Q: What is the target, and where does the antibody sit on it?

A: It is the UPF0102 protein EV140_2637 from Micrococcales. The antibody Fv is modelled against the end of a helix, the loop that follows it and some neighbouring strands. All structures and binding effects here are model predictions, so experiments might show something different.

Q: The target sequence is: MRAAILTRMARKDIVGRTGEQIAADHLEAAGYRIIDRNWRCRAGELDIVAERDCTVVFVEVKTRSGTGYGHPLESITAHKLARLRRLAAAWCAENGPVHAIRLDAIAVVTAPGQTLVEHVEQVA

The starting heavy chain (HC) and light chain (LC) are: VH: QVQLQQSGPRLVRPSQTLSLTCAISGDSVSSTNVYWSWIRQSPSRGLEWLGRTHYRIRWKNYYAVSVKSRITVNPDTSRNQFTLQLNSVTPEDTALYYCARTDWEIFSSGPFAYWGQGTLVTVSS VL: QSALTQPASVSGSPGQSITISCTGTSSDIGSSGFVSWYQQHPDKAPKVLLYDVSKRASGVSSRFSGSKSGNTASLTISGLQAEDQADYHCSSQARVRETVFGGGTKLTVL

Predicted starting complex, target first:
């Protein structure tokens, strides 16, 4: 019982932190500048805000667990997309002006001996 | 009519802190649709944006990378002004300093449409 | 070094048209960047001429026009007048939370 609880907490903490940092590293390697991480307002939290070529990109990071490697990101639900849009609008109101925005998703799949990054641009 | 009036010392010794004030009339420093910036100008470097303060959801400050370790821009709502503090100055900080206001929109640049009169600050022994 | 490159000087005669260039990277200018232009007479603060590449500020003569192609923005002054003799600065706000200026161009009217 104690071992099971510690394993969940340790796995959850490690995967969460590792997944977001892996996504940030992927974005920087692709030429993005990281602007914000874990930005919060009343509507919720943005995982990563990045910029490249005059476009501000709001990135939702998902750490995959229990899903098979190689599956592309599925479409984001309308509810989740609406929330991401509200968060992006709130961020722009605080940090603008911006010329263009984009909503992206990154799935990080952590398996023994390998880590895979699936980056989907413009999820809407 | 919005007007920006600058004040502060014109001579600062190296390693000291440069402090300037921009008093605002005809608008509020806490207006939610504007940015309040400091910009400096020298013959060798031209115009250089230093940083800004603004209020929308909360107060936020953003600074140019070249000075971010040494700069603070603070609003003062009770006196309707905002200030520049630049720490550890060197002779390379000698410049004509301006405060400026931008109206902003999310998808449009806000030009610097309102400028203070400028303050020439000399950094020397 | 200025993030945006402008010619140090340009000159023209009254009645001519002149163009001042402002070149940056795809992150400064590009297809998506914001560009503004300022006129500055000696001993005066800059005055905005154009913003959003080509929109004129209130009260600015239609002799001032702006355009952008690739990573270069241009200010064109037609019907050059003696009072147009000034320094001209471009700026970009394409990078969020940042403003960058060009090095400035001295316009001489001969």
């Amino acid at each position: 019982m104690r071992a099971a609880i510690l394993t969940r907490m340790a796995r959850k903490d490690i995967v969460g932190r590792t997944g977001e940092q892996i996504a940030a590293d992927h974005l920087e390697a692709a030429g993005y500048r990281i602007i914000d991480r874990n930005w919060r307002c009343r509507a919720g939290e943005l995982d990563i805000v990045a910029e490249r070529d005059c476009t501000v990109v709001f990135v939702e990071v998902k750490t995959r667990s229990g899903t098979g490697y190689g599956h592309p990101l599925e479409s984001i639900t309308a509810h989740k997309l609406a929330r991401l849009r509200r968060l992006a609008a709130a961020w722009c109101a605080e940090n603008g002006p911006v010329h263009a925005i984009r909503l992206d998703a990154i799935a990080v799949v952590t398996a023994p001996g390998q880590t895979l990054v699936e980056h989907v641009e413009q999820v809407a | 009519q919005v007007q920006l009036q600058q004040s502060g010392p014109r001579l600062v010794r190296p390693s000291q802190t440069l402090s300037l004030t921009c008093a605002i009339s005809g608008d509020s420093v806490s207006s939610t649709n504007v940015y309040w910036s400091w910009i400096r100008q020298s013959p060798s470097r031209g115009l250089e944006w230093l940083g800004r303060t603004h209020y929308r959801i909360r107060w936020k400050n953003y600074y140019a990378v070249s000075v971010k370790s040494r700069i603070t821009v603070n609003p003062d709502t009770s006196r309707n002004q905002f200030t520049l503090q630049l720490n550890s100055v060197t002779p390379e900080d000698t410049a004509l300093y301006y405060c400026a206001r931008t109206d902003w929109e999310i998808f449009s640049s806000g030009p610097f449409a309102y400028w203070g009169q400028g303050t020439l600050v000399t950094v020397s022994s | 070094q200025s993030a945006l490159t402008q010619p140090a000087s340009v000159s023209g005669s009254p009645g001519q048209s002149i163009t001042i260039s402002c070149t940056g990277t795809s992150s400064d200018i590009g297809s998506s960047g914001f560009v503004s232009w300022y006129q500055q007479h000696p001993d005066k603060a800059p005055k905005v001429l154009l913003y959003d590449v080509s929109k004129r500020a209130s009260g600015v003569s239609s002799r001032f026009s702006g355009s952008k192609s690739g990573n270069t923005a241009s200010l064109t002054i037609s019907g050059l007048q003696a009072e147009d003799q000034a320094d001209y600065h471009c700026s970009s706000q394409a990078r969020v939370r940042e403003t960058v200026f060009g090095g400035g161009t001295k316009l001489t009217v001969l």

How do they meet?

A: Numbering runs sequentially along each chain, with no antibody scheme, and binder residues carry HC or LC. CDR-H2 meets target Glu94, while CDR-H3 and CDR-L1 gather around target Pro97, Val98 and His99. CDR-L3 reaches the strands at target Arg33, Ile35, Asp36 and Glu51. This design begins as the current lead.

Q: What does HC Trp104Asp do?

A: This CDR-H3 tryptophan only grazes target Ala93. The swap is predicted to destabilize the complex greatly, and the design cannot be placed reliably on the target. So light a contact hardly explains the loss. The large ring may support the loop's shape, or a charge may be costly there.

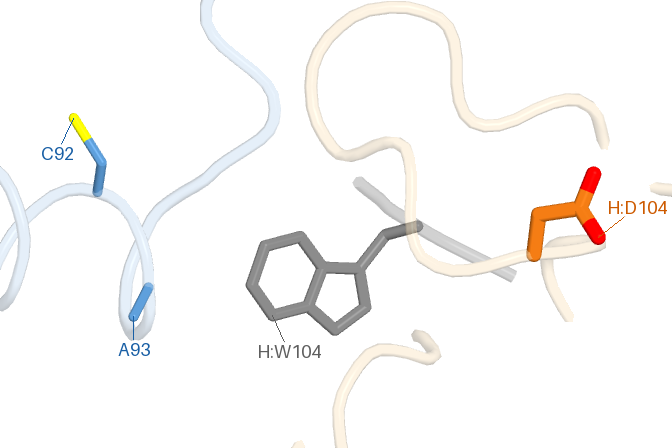
HC Trp104Asp is overlaid on the earlier design's pose, with the old side chain gray, the new one orange, and target Cys92 and Ala93 blue. Each close-up shows one of several predicted models, with close polar atoms joined by dashes; a bond that most other predictions lack is treated as absent in the text.

Q: How about HC Ile57Leu?

A: The isoleucine, in CDR-H2, has no lasting contact with the target. Predicted binding is about the same, so the swap is not kept. Leucine finds no steady partner either, which probably makes the different branching unimportant.

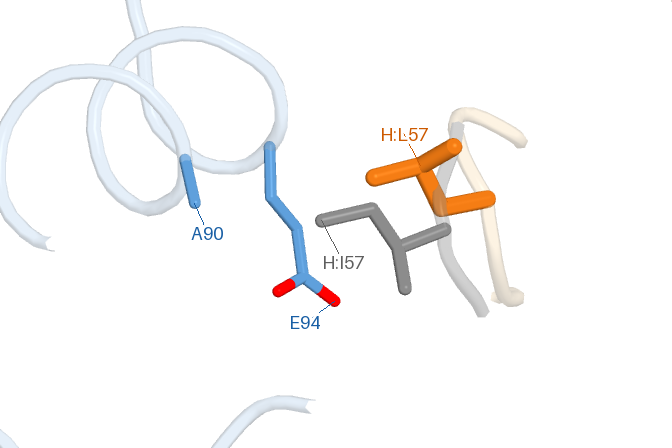
HC Ile57Leu is shown with target Ala90 and Glu94.

Q: And HC Phe107Leu?

A: This CDR-H3 phenylalanine rests against target Val98. With leucine, predicted binding is weaker, and no dependable arrangement of the complex emerges. Both side chains are hydrophobic, so the ring's size or flat face may be what suits this surface.

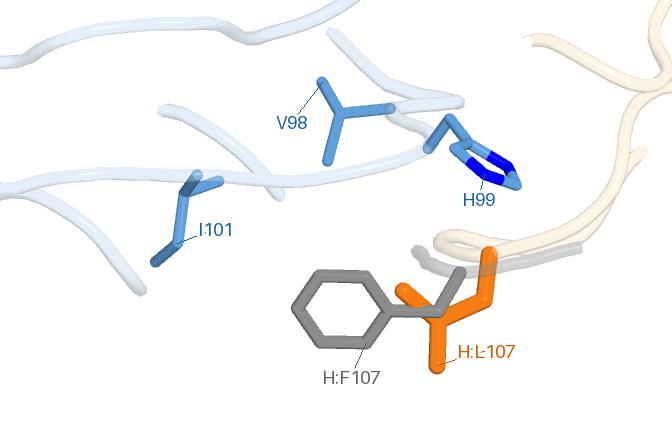
HC Phe107Leu appears beside target Val98, His99 and Ile101.

Q: What happens with HC Lys60Arg?

A: The lysine in CDR-H2 lies against target Glu94. The predicted effect is roughly neutral, and the current lead stays. Arginine keeps that contact and adds a salt bridge to the glutamate. HC Arg58 already pairs with it, so another exposed charge pair may offer little.

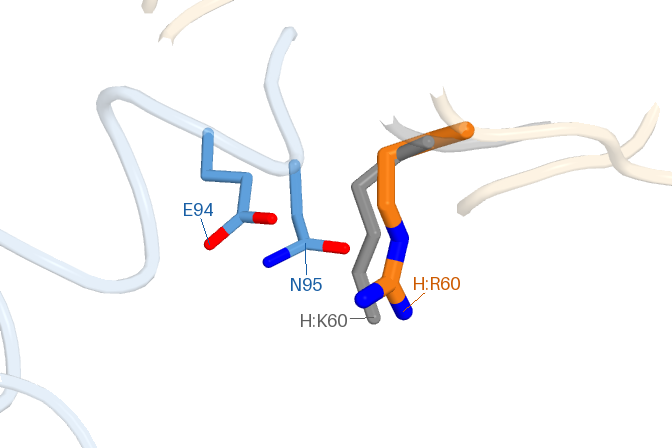
HC Lys60Arg is drawn with target Glu94 and Asn95.

Q: On the light chain, what about LC Phe34Val?

A: This CDR-L1 ring spans target Pro97, Val98 and His99. The predicted effect is negative, leaving the antibody's position uncertain. A short, branched valine probably cannot cover the same stretch of loop.

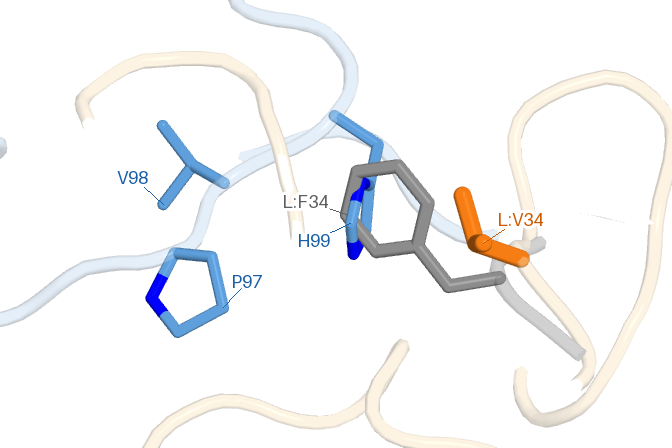
LC Phe34Val is shown alongside target Pro97, Val98 and His99.

Q: How does LC Val96Leu fare?

A: The valine in CDR-L3 nestles against target Ile35, Glu51 and Trp91, and its backbone hydrogen-bonds to target Arg33 and Glu51. Leucine is predicted to destabilize the complex. Its contacts cannot be assigned with confidence, but the longer side chain may overfill a snug space and shift that backbone.

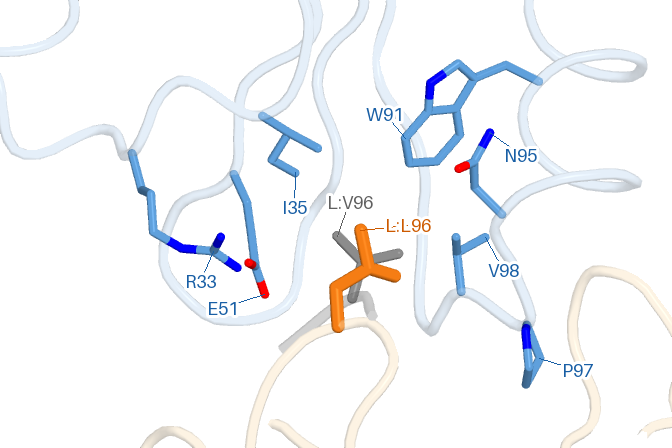
LC Val96Leu appears among target residues including Arg33, Ile35, Glu51 and Trp91.

Q: What comes of HC Glu105Phe?

A: This CDR-H3 glutamate just brushes target Pro97. Predicted binding hardly changes, so the starting design remains the current lead. Phenylalanine also only brushes the proline, although LC Ser31 gains a hydrogen bond to target His99. The position seems too peripheral for charge or aromatic bulk to count for much.

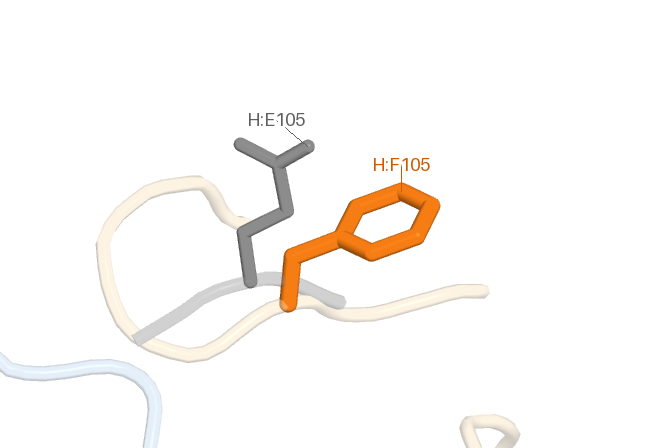
HC Glu105Phe is shown with no target residue near enough to draw.

Q: And LC Thr99Trp?

A: The threonine in CDR-L3 makes no consistent target contact. Predicted binding is stronger, and this design becomes the current lead.

Tryptophan makes no consistent contact either, but the light chain's other contacts shift. LC Ser31 takes over from LC Ser32 against target Cys54, and LC Ser32 gains a hydrogen bond to target His99. LC Ser26 loses its bond to target Asp53, and LC Arg95 comes near the like-charged target Arg33. These mixed changes do not clearly explain the gain; the ring may help seat the binder's own loops.

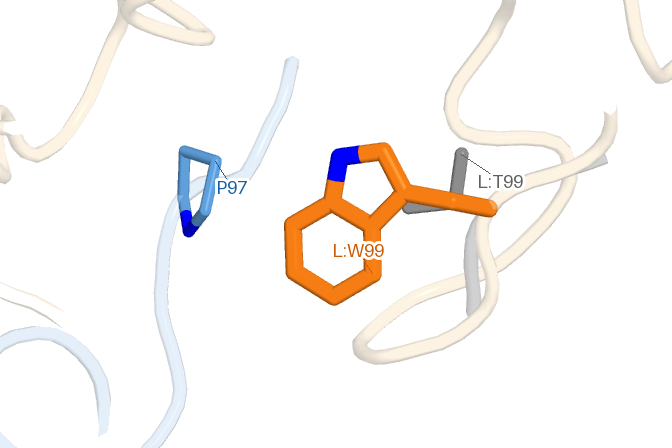
LC Thr99Trp is drawn with target Pro97.

Q: With that tryptophan carried forward, what does HC Ser109Asp do?

A: This CDR-H3 serine has a glancing contact with target Pro97. The predicted effect is strongly negative, with no trustworthy placement of the binder. Aspartate is larger and charged, and proline offers it no charge partner, so crowding or loss of surrounding water could be responsible.

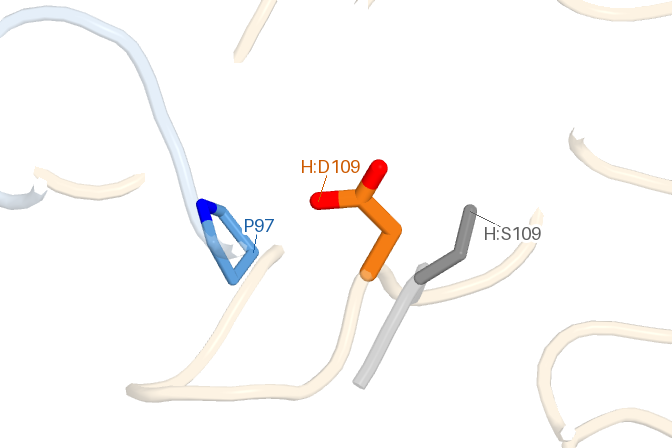
HC Ser109Asp appears with target Pro97.

Q: What about LC Gly33Ser?

A: The glycine in CDR-L1 scarcely reaches target His99. Serine is predicted to stabilize the complex and joins LC Trp99 in the current lead. Its backbone hydrogen-bonds to target His99, and HC Ile57 now meets target Ala90. Glycine has the same backbone groups, so serine may act indirectly, by limiting the loop's flexibility.

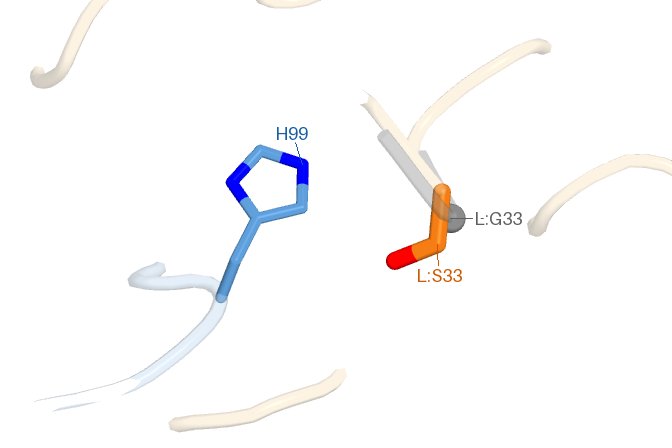
LC Gly33Ser is shown beside target His99.

Q: How does LC Arg95Ser turn out?

A: This CDR-L3 arginine lies against target Arg33, putting positive charges close together. Predicted binding is essentially unchanged, and arginine stays.

Serine replaces the like-charge contact with a hydrogen bond to target Arg33. HC Lys60 gains a salt bridge to target Glu94, HC Ile106 reaches target Ala93, and HC Ile57 moves from target Ala90 to Glu94. However, HC Arg52 loses its bond to the target Gly96 backbone, and LC Val96 loses its packing against target Glu51. The gains and losses may cancel.

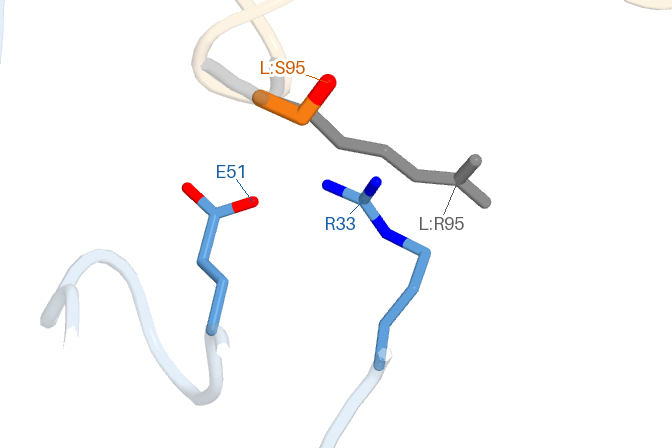
LC Arg95Ser is drawn with target Arg33 and Glu51.

Q: And LC Gln93Val?

A: The glutamine in CDR-L3 leans on target Pro97 and hydrogen-bonds to its backbone. Predicted binding is far weaker with valine, and the complex has no well-defined arrangement. Valine lacks both the reach and the amide for that bond, which is a likely cause.

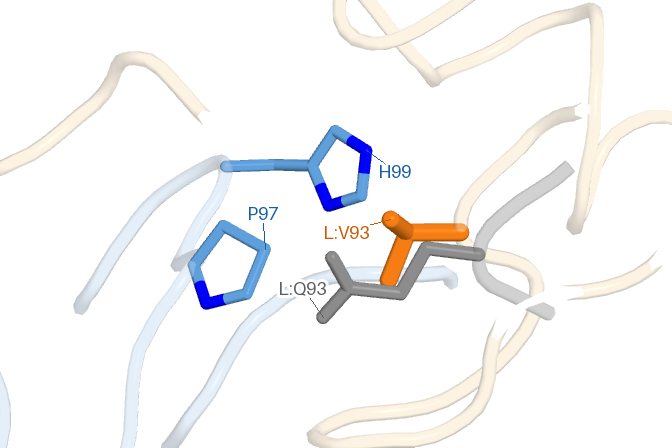
LC Gln93Val appears alongside target Pro97 and His99.

Q: What happens with HC Ile106Asp?

A: This CDR-H3 isoleucine sits against target Cys92 and makes a backbone-to-backbone hydrogen bond with target Val98. The swap is predicted to destabilize the complex severely. No reliable contacts can be read for aspartate, but a charge in place of hydrophobic packing could unsettle the backbone pairing as well.

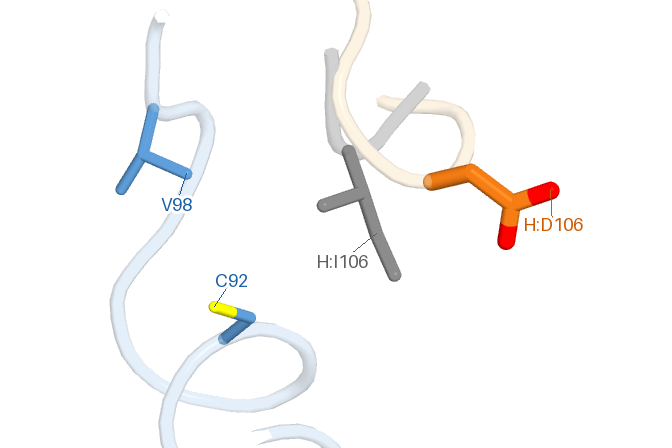
HC Ile106Asp is shown with target Cys92 and Val98.

Q: What does LC Val96Trp do?

A: In the current lead, the valine touches target Ile35, Glu51, Trp91 and Asn95, with a backbone hydrogen bond to that glutamate. The predicted effect is large and negative.

Tryptophan still touches target Ile35, Trp91 and Asn95 but loses Glu51 entirely. LC Arg97 loses its salt bridge to target Asp36 and LC Arg95 leaves target Arg33, although HC Lys60 gains a salt bridge to target Glu94. Taken with the leucine design, this suggests that extra bulk pushes CDR-L3 off the strands.

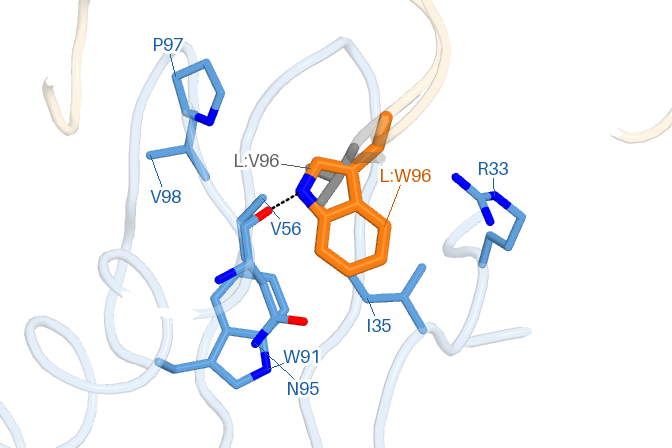
LC Val96Trp is drawn among target residues including Ile35, Val56, Trp91 and Asn95.

Q: How about HC Tyr35Leu?

A: This CDR-H1 tyrosine hydrogen-bonds to the backbone of target Gly96 and presses against target Gly96 and Pro97. The predicted effect is positive, so leucine enters the current lead.

Leucine itself only skims target Pro97. Elsewhere, HC Phe107 reaches target Ile101, HC Ser109 settles against target Pro97, and LC Ser26 regains its bond to target Asp53. Contacts are lost between HC Ile57 and target Ala90 and between HC Arg58 and the target Arg40 backbone, as is LC Gln93's packing against target Pro97. The smaller side chain may let CDR-H3 fit more closely, outweighing what is given up.

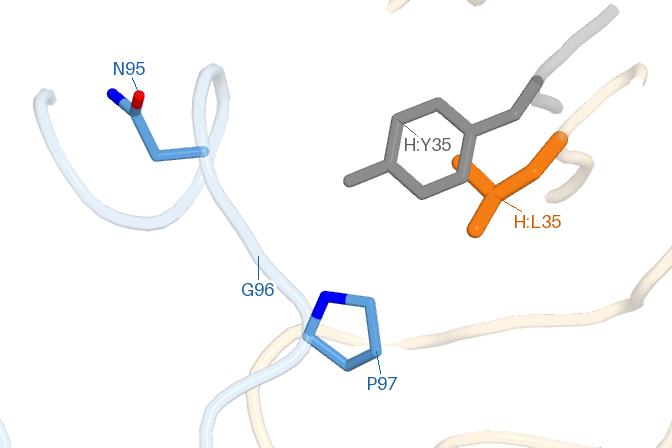
HC Tyr35Leu appears with target Asn95, Gly96 and Pro97.

Q: In that background, what does LC Ser33Gly do?

A: The serine's backbone hydrogen-bonds to target His99. Returning to glycine makes predicted binding weaker, so serine stays. Glycine keeps the hydrogen bond, so that bond alone cannot explain serine's advantage. LC Ser31 gains a bond to the target Asp53 backbone, while HC Arg56 and HC Trp104 lose their packing against target Ala93. This fits an indirect effect on loop shape and the antibody's seating.

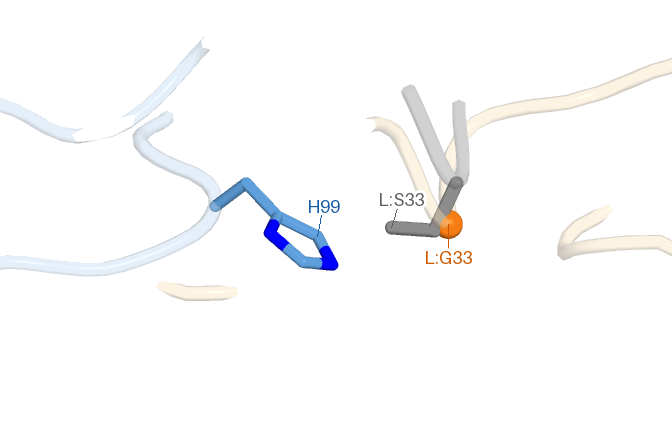
LC Ser33Gly is drawn beside target His99.

Q: Which design comes out best overall?

A: The one carrying HC Tyr35Leu, LC Gly33Ser and LC Thr99Trp. Its predicted binding is far stronger than the starting design's, though confidence in the modelled interface is moderate.

Its sequence is: VH: QVQLQQSGPRLVRPSQTLSLTCAISGDSVSSTNVLWSWIRQSPSRGLEWLGRTHYRIRWKNYYAVSVKSRITVNPDTSRNQFTLQLNSVTPEDTALYYCARTDWEIFSSGPFAYWGQGTLVTVSS VL: QSALTQPASVSGSPGQSITISCTGTSSDIGSSSFVSWYQQHPDKAPKVLLYDVSKRASGVSSRFSGSKSGNTASLTISGLQAEDQADYHCSSQARVREWVFGGGTKLTVL

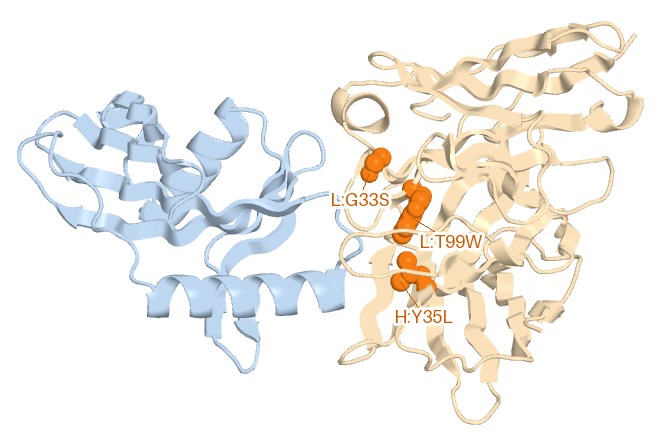
The whole final complex shows the target in pale blue and the binder in pale orange, with side chains that differ from the start as orange spheres.

Q: So what does this target want from a binder?

A: The predictions favor hydrophobic cover over its helix end and the following loop: aromatic rings at HC 104, HC 107 and LC 34, and isoleucine at HC 106. They also favor glutamine at LC 93 to reach the target Pro97 backbone, and a compact valine at LC 96 beside target Ile35 and Trp91. Modelled salt bridges join HC Arg58 and HC Lys60 to target Glu94, and LC Arg97 to target Asp36, though no swap removes those charges to test them.

Around this core, the predictions prefer leucine at HC 35, serine at LC 33 and tryptophan at LC 99, probably for how they position the loops. They are indifferent to the swaps tried at HC 57, HC 60, HC 105 and LC 95. They argue against putting aspartate at HC 104, 106 or 109, shrinking the rings at HC 107 or LC 34, removing the amide at LC 93, and adding bulk at LC 96.